The target is the phage-derived protein Gp49-like (DUF891) from Eubacteriales. Its binding site brings together the N-terminal strand and neighboring loops, an acidic turn, and helical and strand segments near the C-terminus. The binder is a 77-residue minibinder that meets this surface with two helices. All structures and binding outcomes here are predictions, with no experimental measurements behind them.

Target sequence: MLLKQIYTYCNESGVSQVLEFLKHSDDKIKKKFKYQLNILVAENRILCEPHVKHFIIERYRMFYEFRIKISKKIVRIIFCERDDNIVLLHAFYKHDKRDTEKALECALKIYEHLENDSLLPFQYLCEVMLK

Starting binder: QEEETEEEREERMDTLLMRHLKKALSRLLKEERKMRKKLKQRIKGPSESELEEFRRRMRALFYEVLQEAKKAAKAAQ

Here is the predicted structure of the unmutated complex.
Amino acid sequence: MLLKQIYTYCNESGVSQVLEFLKHSDDKIKKKFKYQLNILVAENRILCEPHVKHFIIERYRMFYEFRIKISKKIVRIIFCERDDNIVLLHAFYKHDKRDTEKALECALKIYEHLENDSLLPFQYLCEVMLK
Amino acid sequence: QEEETEEEREERMDTLLMRHLKKALSRLLKEERKMRKKLKQRIKGPSESELEEFRRRMRALFYEVLQEAKKAAKAAQ
């Protein structure tokens, strides 16, 4: 059984798009995400439907999508695996499938240059940064 | 022009904190890899108590690194 930790990508300035997205999201979104994240970590079941989708198209086969729906808002977080850990890459509101395609291209640019020094320990940062 | 709103101040401090936290992350990643290597050597995989100890130690290390980053961010302010 593999132990998974959750990280988030940050740019050269230390900014994580996923953290910034969640910081400015509704409190209900933050609470539901924290709850689902804790379940995911505790059960070590990262790739389970219906909360996670794995993309099967070759270009994006390394990516997964974490799915959150609160009222009328649909939130998606694209992530990949690295060294048996999870790396959150890009978060977005989904209104149509073009949003998903745009997000996958953003995630791909990040993925192509992903290094250990561009990762922040997300699962603990939630407790400090997302009130 | 020179007066910073409270929101702008908080964002600047968050940015400084994340910058310094990013610098300190190498230690956290190294310790995580050490602990994972030891747990992978278990013939039947890690027990529940070993998994809990791993989570506890990673959490403790994170908060230590966070405190160091907070001090550095305040000093750079």
């Amino acid at each position: 059984m593999l132990l998974k930790q959750i990280y988030t990508y940050c740019n050269e300035s230390g900014v994580s798009q996923v953290l910034e997205f969640l910081k400015h999201s509704d409190d209900k979104i933050k609470k539901k995400f924290k709850y689902q994240l804790n379940i995911l970590v505790a059960e070590n079941r990262i790739l389970c439907e219906p909360h996670v989708k794995h993309f099967i198209i070759e270009r994006y086969r390394m990516f997964y999508e974490f799915r959150i729906k609160i009222s009328k808002k649909i939130v998606r977080i694209i992530f990949c695996e690295r060294d048996d850990n999870i790396v959150l890459l890009h978060a977005f509101y989904k209104h149509d499938k073009r949003d998903t395609e745009k997000a996958l291209e953003c995630a791909l640019k990040i993925y192509e240059h992903l290094e250990n020094d561009s990762l922040l320990p997300f699962q603990y940062l939630c407790e400090v940064m997302l009130k | 022009q020179e007066e910073e709103t409270e929101e702008e101040r908080e964002e600047r401090m968050d940015t400084l904190l994340m910058r310094h936290l990013k610098k300190a992350l190498s230690r956290l990643l190294k310790e995580e890899r050490k602990m994972r290597k030891k747990l992978k050597q278990r013939i039947k995989g890690p027990s529940e108590s070993e998994l809990e100890e791993f989570r506890r130690r990673m959490r403790a290390l994170f908060y230590e690194v966070l405190q160091e980053a907070k001090k550095a961010a305040k000093a750079a302010q």

Each round makes substitutions in the current lead, the best binder so far, and is judged against it.

Round 1 tries D14I+K40T+F54V+R59W, and predicted affinity falls sharply. The binder's Asp14, Lys40 and Arg59 originally form salt bridges with target Lys23, Asp84 and Glu127, while Phe54 rests against target Leu3 and Gln5. The variant cannot be placed reliably. Lost charge pairing is a plausible cause, though no substitution is isolated.

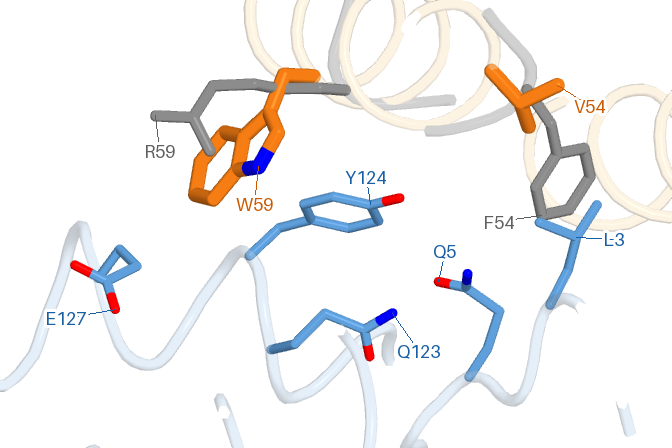
R59W and F54V near target Leu3, Gln5, Tyr124 and Glu127, with old side chains gray, new ones orange and target residues blue. Here and below, any dashes link polar atoms that lie close in one sampled model; only those that persist from model to model count as bonds in the text.

With R36A+R59Y, round 2 is expected to give a much weaker binder. Binder Arg36 pairs with target Asp84 and hydrogen-bonds to the Leu3 backbone. Both replacements remove positive charge facing acidic target residues, and no dependable binding arrangement emerges.

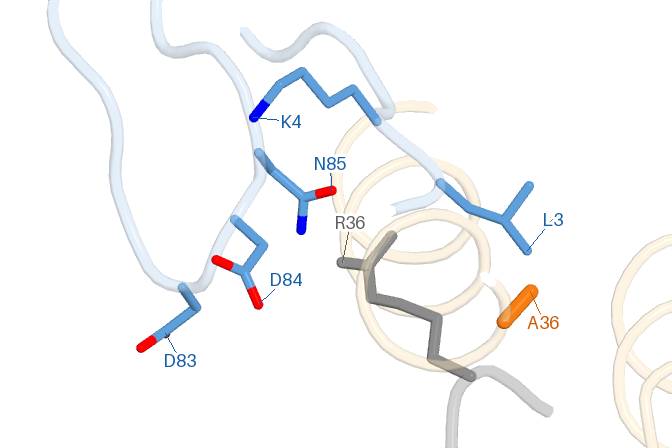
R36A, overlaid on the earlier pose, beside target Leu3, Asp84 and Asn85.

Round 3 tests E32L alone, and predicted binding is greatly reduced. Binder Glu32 lies against target Gln5 and hydrogen-bonds to Asn85. Leucine's side chain cannot make that bond, and the pose becomes uncertain, suggesting this spot needs a polar partner.

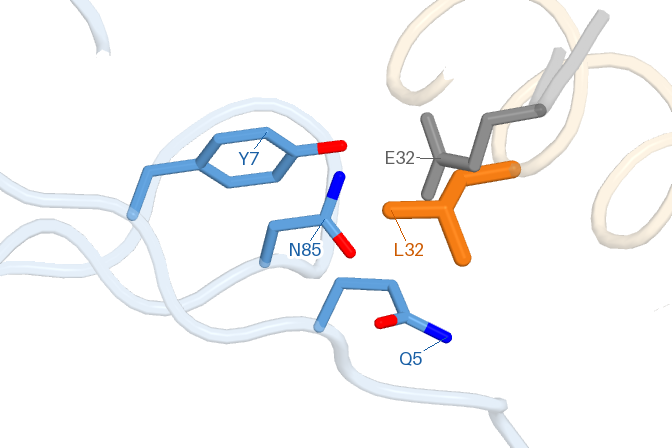
E32L, overlaid on the earlier pose, with target Gln5, Tyr7 and Asn85.

In round 4, M18I+K22R raises predicted affinity. Binder Ile18 keeps target Gly14 and Met129 as neighbors and trades Leu125 for Leu120. Binder Arg22 reaches Gly14 and shifts a hydrogen bond from the target's Asn11 backbone to that of Glu12. Elsewhere, binder Glu32 gains a bond to target Tyr7. Either substitution could be responsible, and both are carried forward.

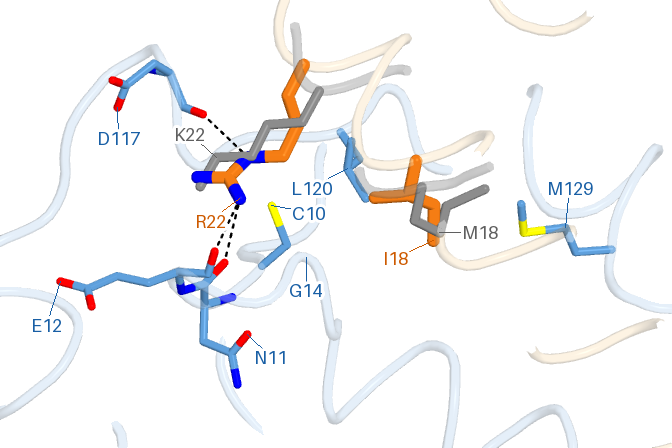
K22R and M18I among target Cys10, Glu12, Gly14, Leu120 and Met129.

Round 5 makes R36K, and predicted affinity rises substantially. Lysine preserves the current lead's hydrogen bonds to target Asn85 and the Leu3 backbone. It also settles against Leu3, as do binder Leu39 and Lys40, so its slimmer tip may let this region fit more closely. Lys36 joins the current lead.

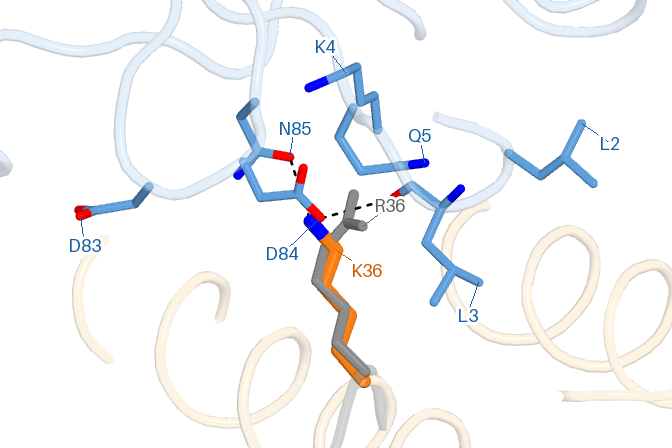
R36K beside target Leu3, Asp84 and Asn85.

F62M, in round 6, leaves predicted binding essentially unchanged. Methionine retains the binder's contact with target Pro121 and Tyr124 but loses Leu125, while salt bridges are both gained and lost elsewhere. The current lead keeps Phe62.

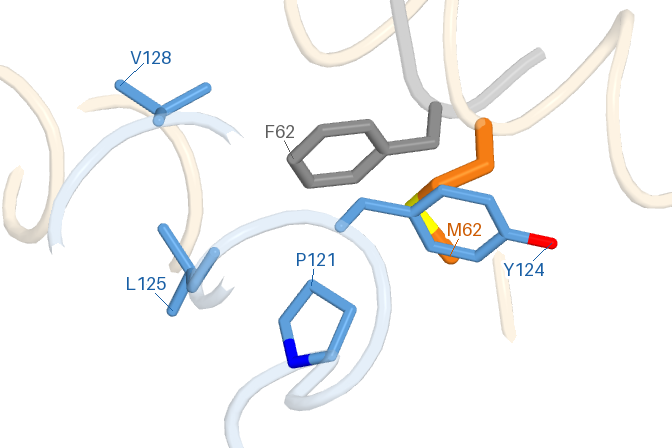
F62M against target Pro121, Tyr124 and Leu125.

Round 7 combines R22H+L28F+R33L+Y63P and is inferior by the score. Binder His22 bonds to the backbone of target Asp117 instead of Glu12, and Phe28 broadens its packing. However, the binder loses Arg33's salt bridge to target Asp83 and Tyr63's hydrogen bond to Glu127. Proline may also strain the second helix.

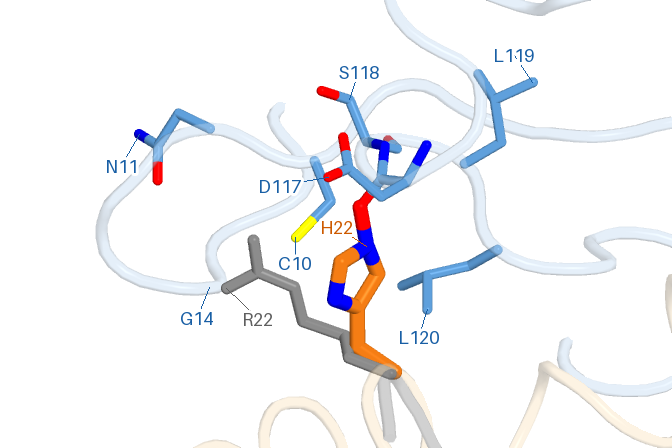
R22H near target Cys10, Gly14, Asp117 and Leu120.

Round 8 tries R22Y, which is expected to reduce affinity. Tyrosine still touches target Cys10 and Leu120 but exchanges Glu12 and Gly14 for Asp117 and Ser118, much as histidine does. A rigid ring may suit this space less well than flexible, charged arginine.

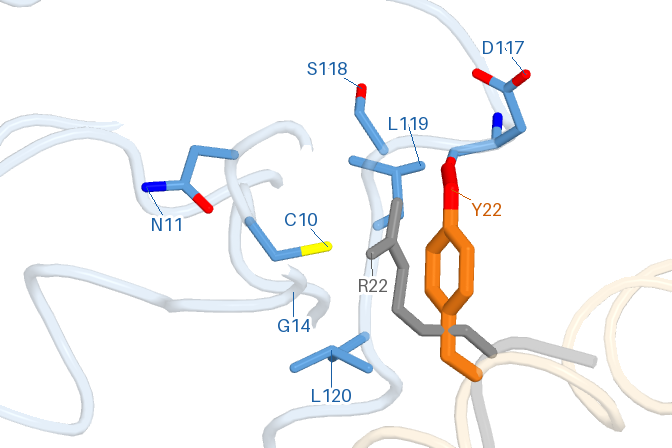
R22Y near target Cys10, Asp117, Ser118 and Leu120.

Predicted affinity holds about level with F62W in round 9. Tryptophan covers the same target residues, Pro121, Tyr124 and Leu125, although binder Tyr63 loses its bond to target Glu127. This patch seems to accept various large hydrophobic side chains. Phe62 stays.

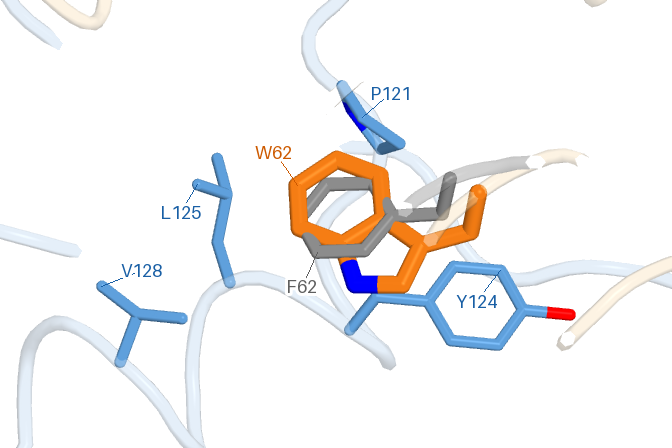
F62W against target Pro121, Tyr124 and Leu125.

Round 10 introduces L39N+R59H, and predicted binding is severely reduced. Binder Leu39 normally leans on target Leu3, while Arg59 lies along target Tyr124 and pairs with Glu127. The variant finds no convincing pose, perhaps because asparagine is too polar, histidine too short and weakly charged, or both.

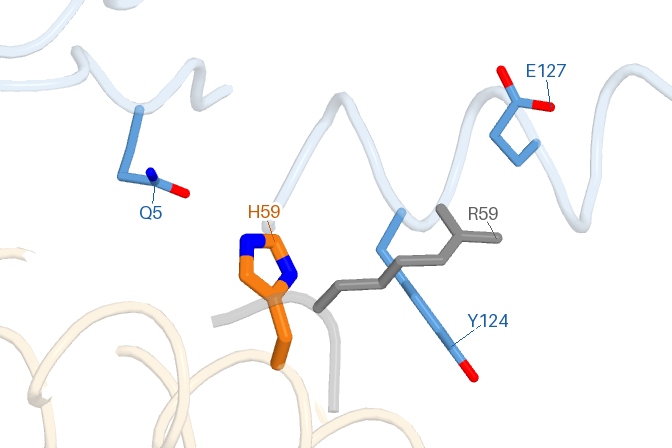
R59H with target Gln5, Tyr124 and Glu127.

Round 11's T15K is expected to enhance affinity. Neither threonine nor lysine touches the target consistently here, so local contacts do not explain the gain, although distant binder Lys36 acquires a salt bridge to target Asp84. Lys15 is carried forward.

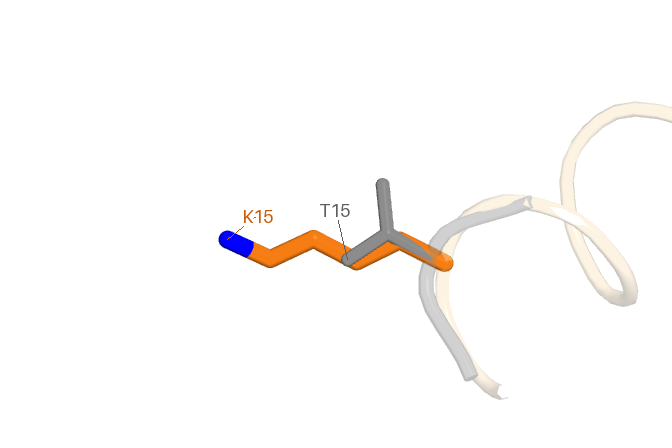
T15K, with no target residue close enough to draw.

In round 12, R22H+L25H+L29F+K40F is far inferior by the score. The histidines find target backbone hydrogen bonds, but binder position 22 leaves the loop around target Cys10, and position 29 loses target Tyr7. Target Asp84 also loses its salt bridges to binder Lys36 and Lys40. The blame cannot be divided.

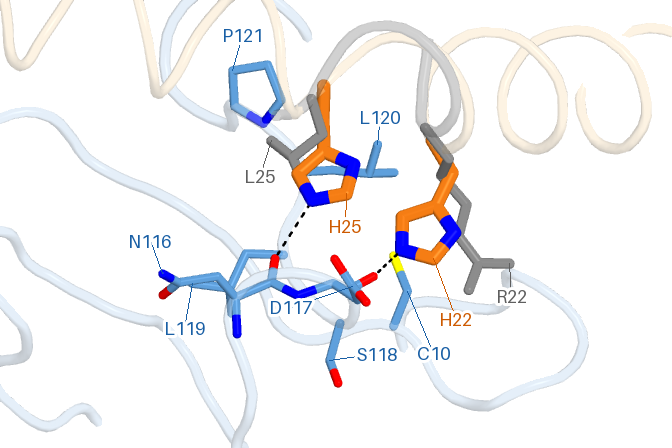
R22H and L25H near target Cys10, Asn116, Asp117 and Leu120.

Round 13 applies L17W+I18S+M58Y+R59F, and predicted affinity falls steeply. Serine replaces the binder isoleucine that meets target Gly14, Leu120 and Met129, and phenylalanine cannot pair with target Glu127. The larger rings at binder positions 17 and 58 might add crowding, but the complex is too uncertain to tell.

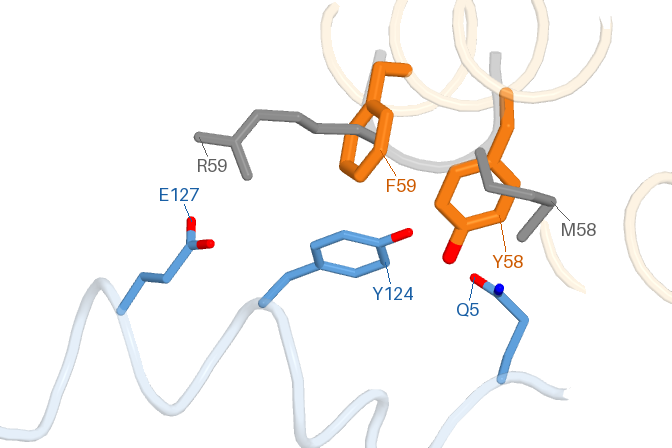
R59F and M58Y, overlaid on the earlier pose, with target Gln5, Tyr124 and Glu127.

Round 14, D14N+L29F+E32R+L66M, is expected to be a far weaker binder. It removes the charge facing target Lys23 and reverses that of binder Glu32, which bonds to target Tyr7 and Asn85. No trustworthy pose results. That echoes round 3, though the other substitutions may contribute.

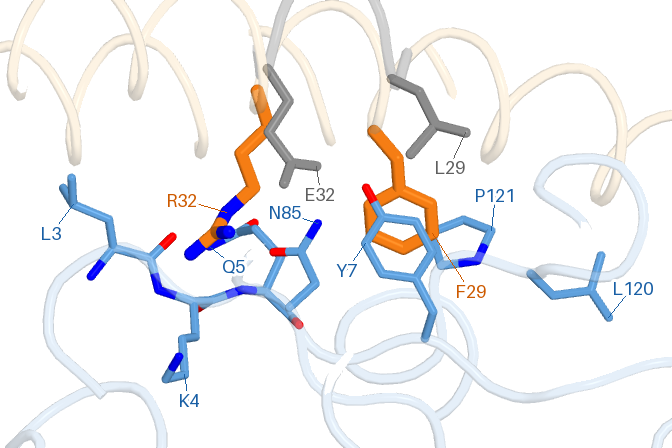
E32R and L29F, overlaid on the earlier pose, near target Gln5, Tyr7 and Asn85.

Round 15 makes K36R, and predicted binding is strongly reduced. Arginine keeps the hydrogen bonds to target Leu3 and Asn85 but gives up the packing against Leu3, along with the salt bridge and backbone bond to Asp84. As in round 5, shape appears to matter alongside charge.

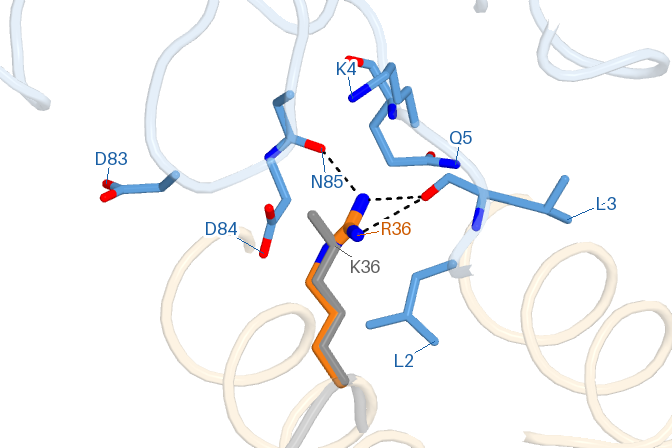
K36R beside target Leu3, Asp84 and Asn85.

With L25F in round 16, predicted affinity falls a long way. The ring leaves target Asp117 and spreads over Tyr7, Asn116, Leu119 and Pro121, while binder Lys36 loses its salt bridge to target Asp84. Despite the new contacts, the bulk may nudge the helix out of position.

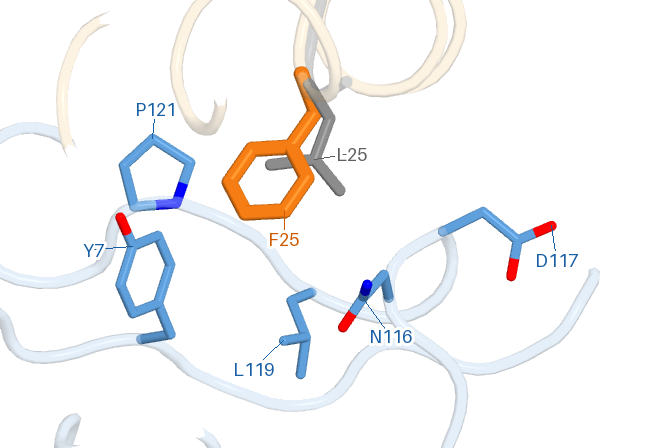
L25F among target Tyr7, Asn116, Asp117, Leu119 and Pro121.

Round 17 tests L39E+K40M+P46G+L51V, which is expected to reduce affinity greatly. Binder Glu39 only grazes target Leu3, Val51 loses target Leu2, and Met40 keeps neither Leu3 nor the Asp84 salt bridge. Together they probably loosen the hold on the target's N-terminus.

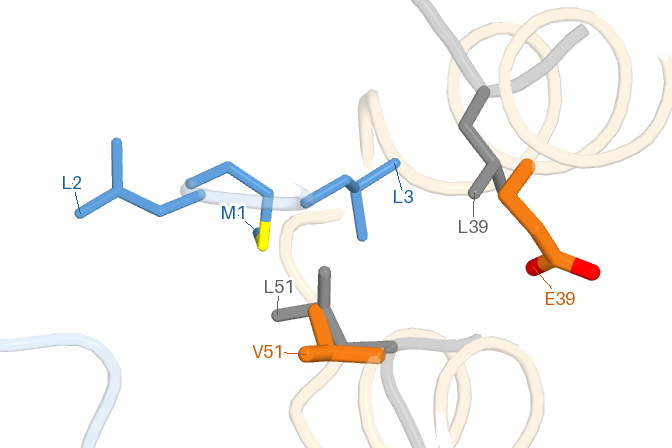
L51V and L39E around target Met1, Leu2 and Leu3.

Round 18 brings L25A+L29H+P46I+R57Q, and predicted binding is improved. Binder His29 keeps leucine's contacts with target Tyr7 and Asn116 and adds hydrogen bonds to the Asn116 and Leu119 backbones. Binder Ala25 still touches target Asp117, Ile46 settles onto target Leu3, and Gln57 makes no lasting contact. The new bonds and packing plausibly help, though none is tested alone. All four substitutions are kept.

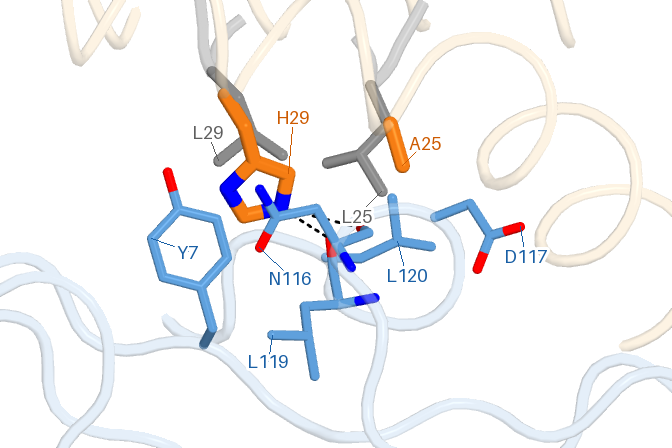
L29H and L25A with target Tyr7, Asn116, Asp117 and Leu119.

This last design is the best overall. It carries T15K+M18I+K22R+L25A+L29H+R36K+P46I+R57Q and is expected to be a much stronger binder than the start.

Final binder: QEEETEEEREERMDKLLIRHLRKAASRLHKEERKMKKKLKQRIKGISESELEEFRRQMRALFYEVLQEAKKAAKAAQ

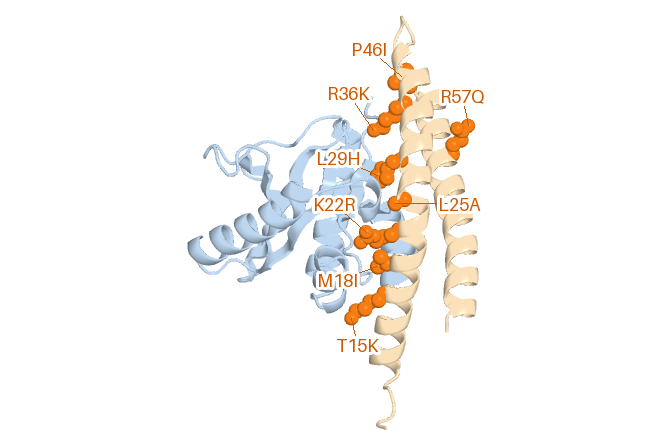
The final complex, with the target pale blue, the binder pale orange and side chains that differ from the start as orange spheres.

For this target, the predictions favor hydrophobic cover around its Leu2 and Leu3, supplied by binder Leu39, Ile46, Leu51 and Phe54, with lysines at binder positions 36 and 40 near target Asp84 and Asn85. Single substitutions give the clearest support to lysine over arginine at binder position 36, hydrogen-bonding glutamate over leucine at 32, and arginine over tyrosine at 22. Position 62 accepts phenylalanine, methionine or tryptophan about equally.

Less directly, the predictions favor a small residue at binder position 25, a histidine at 29 that reaches the target backbone, and a hydrophobic side chain at 18. They also favor keeping binder Asp14 and Arg59 opposite target Lys23 and Glu127, although these are only ever changed in combination. The changes to avoid are a bulky ring at position 25, polar replacements for binder Leu39, and removing the charges that pair with the target.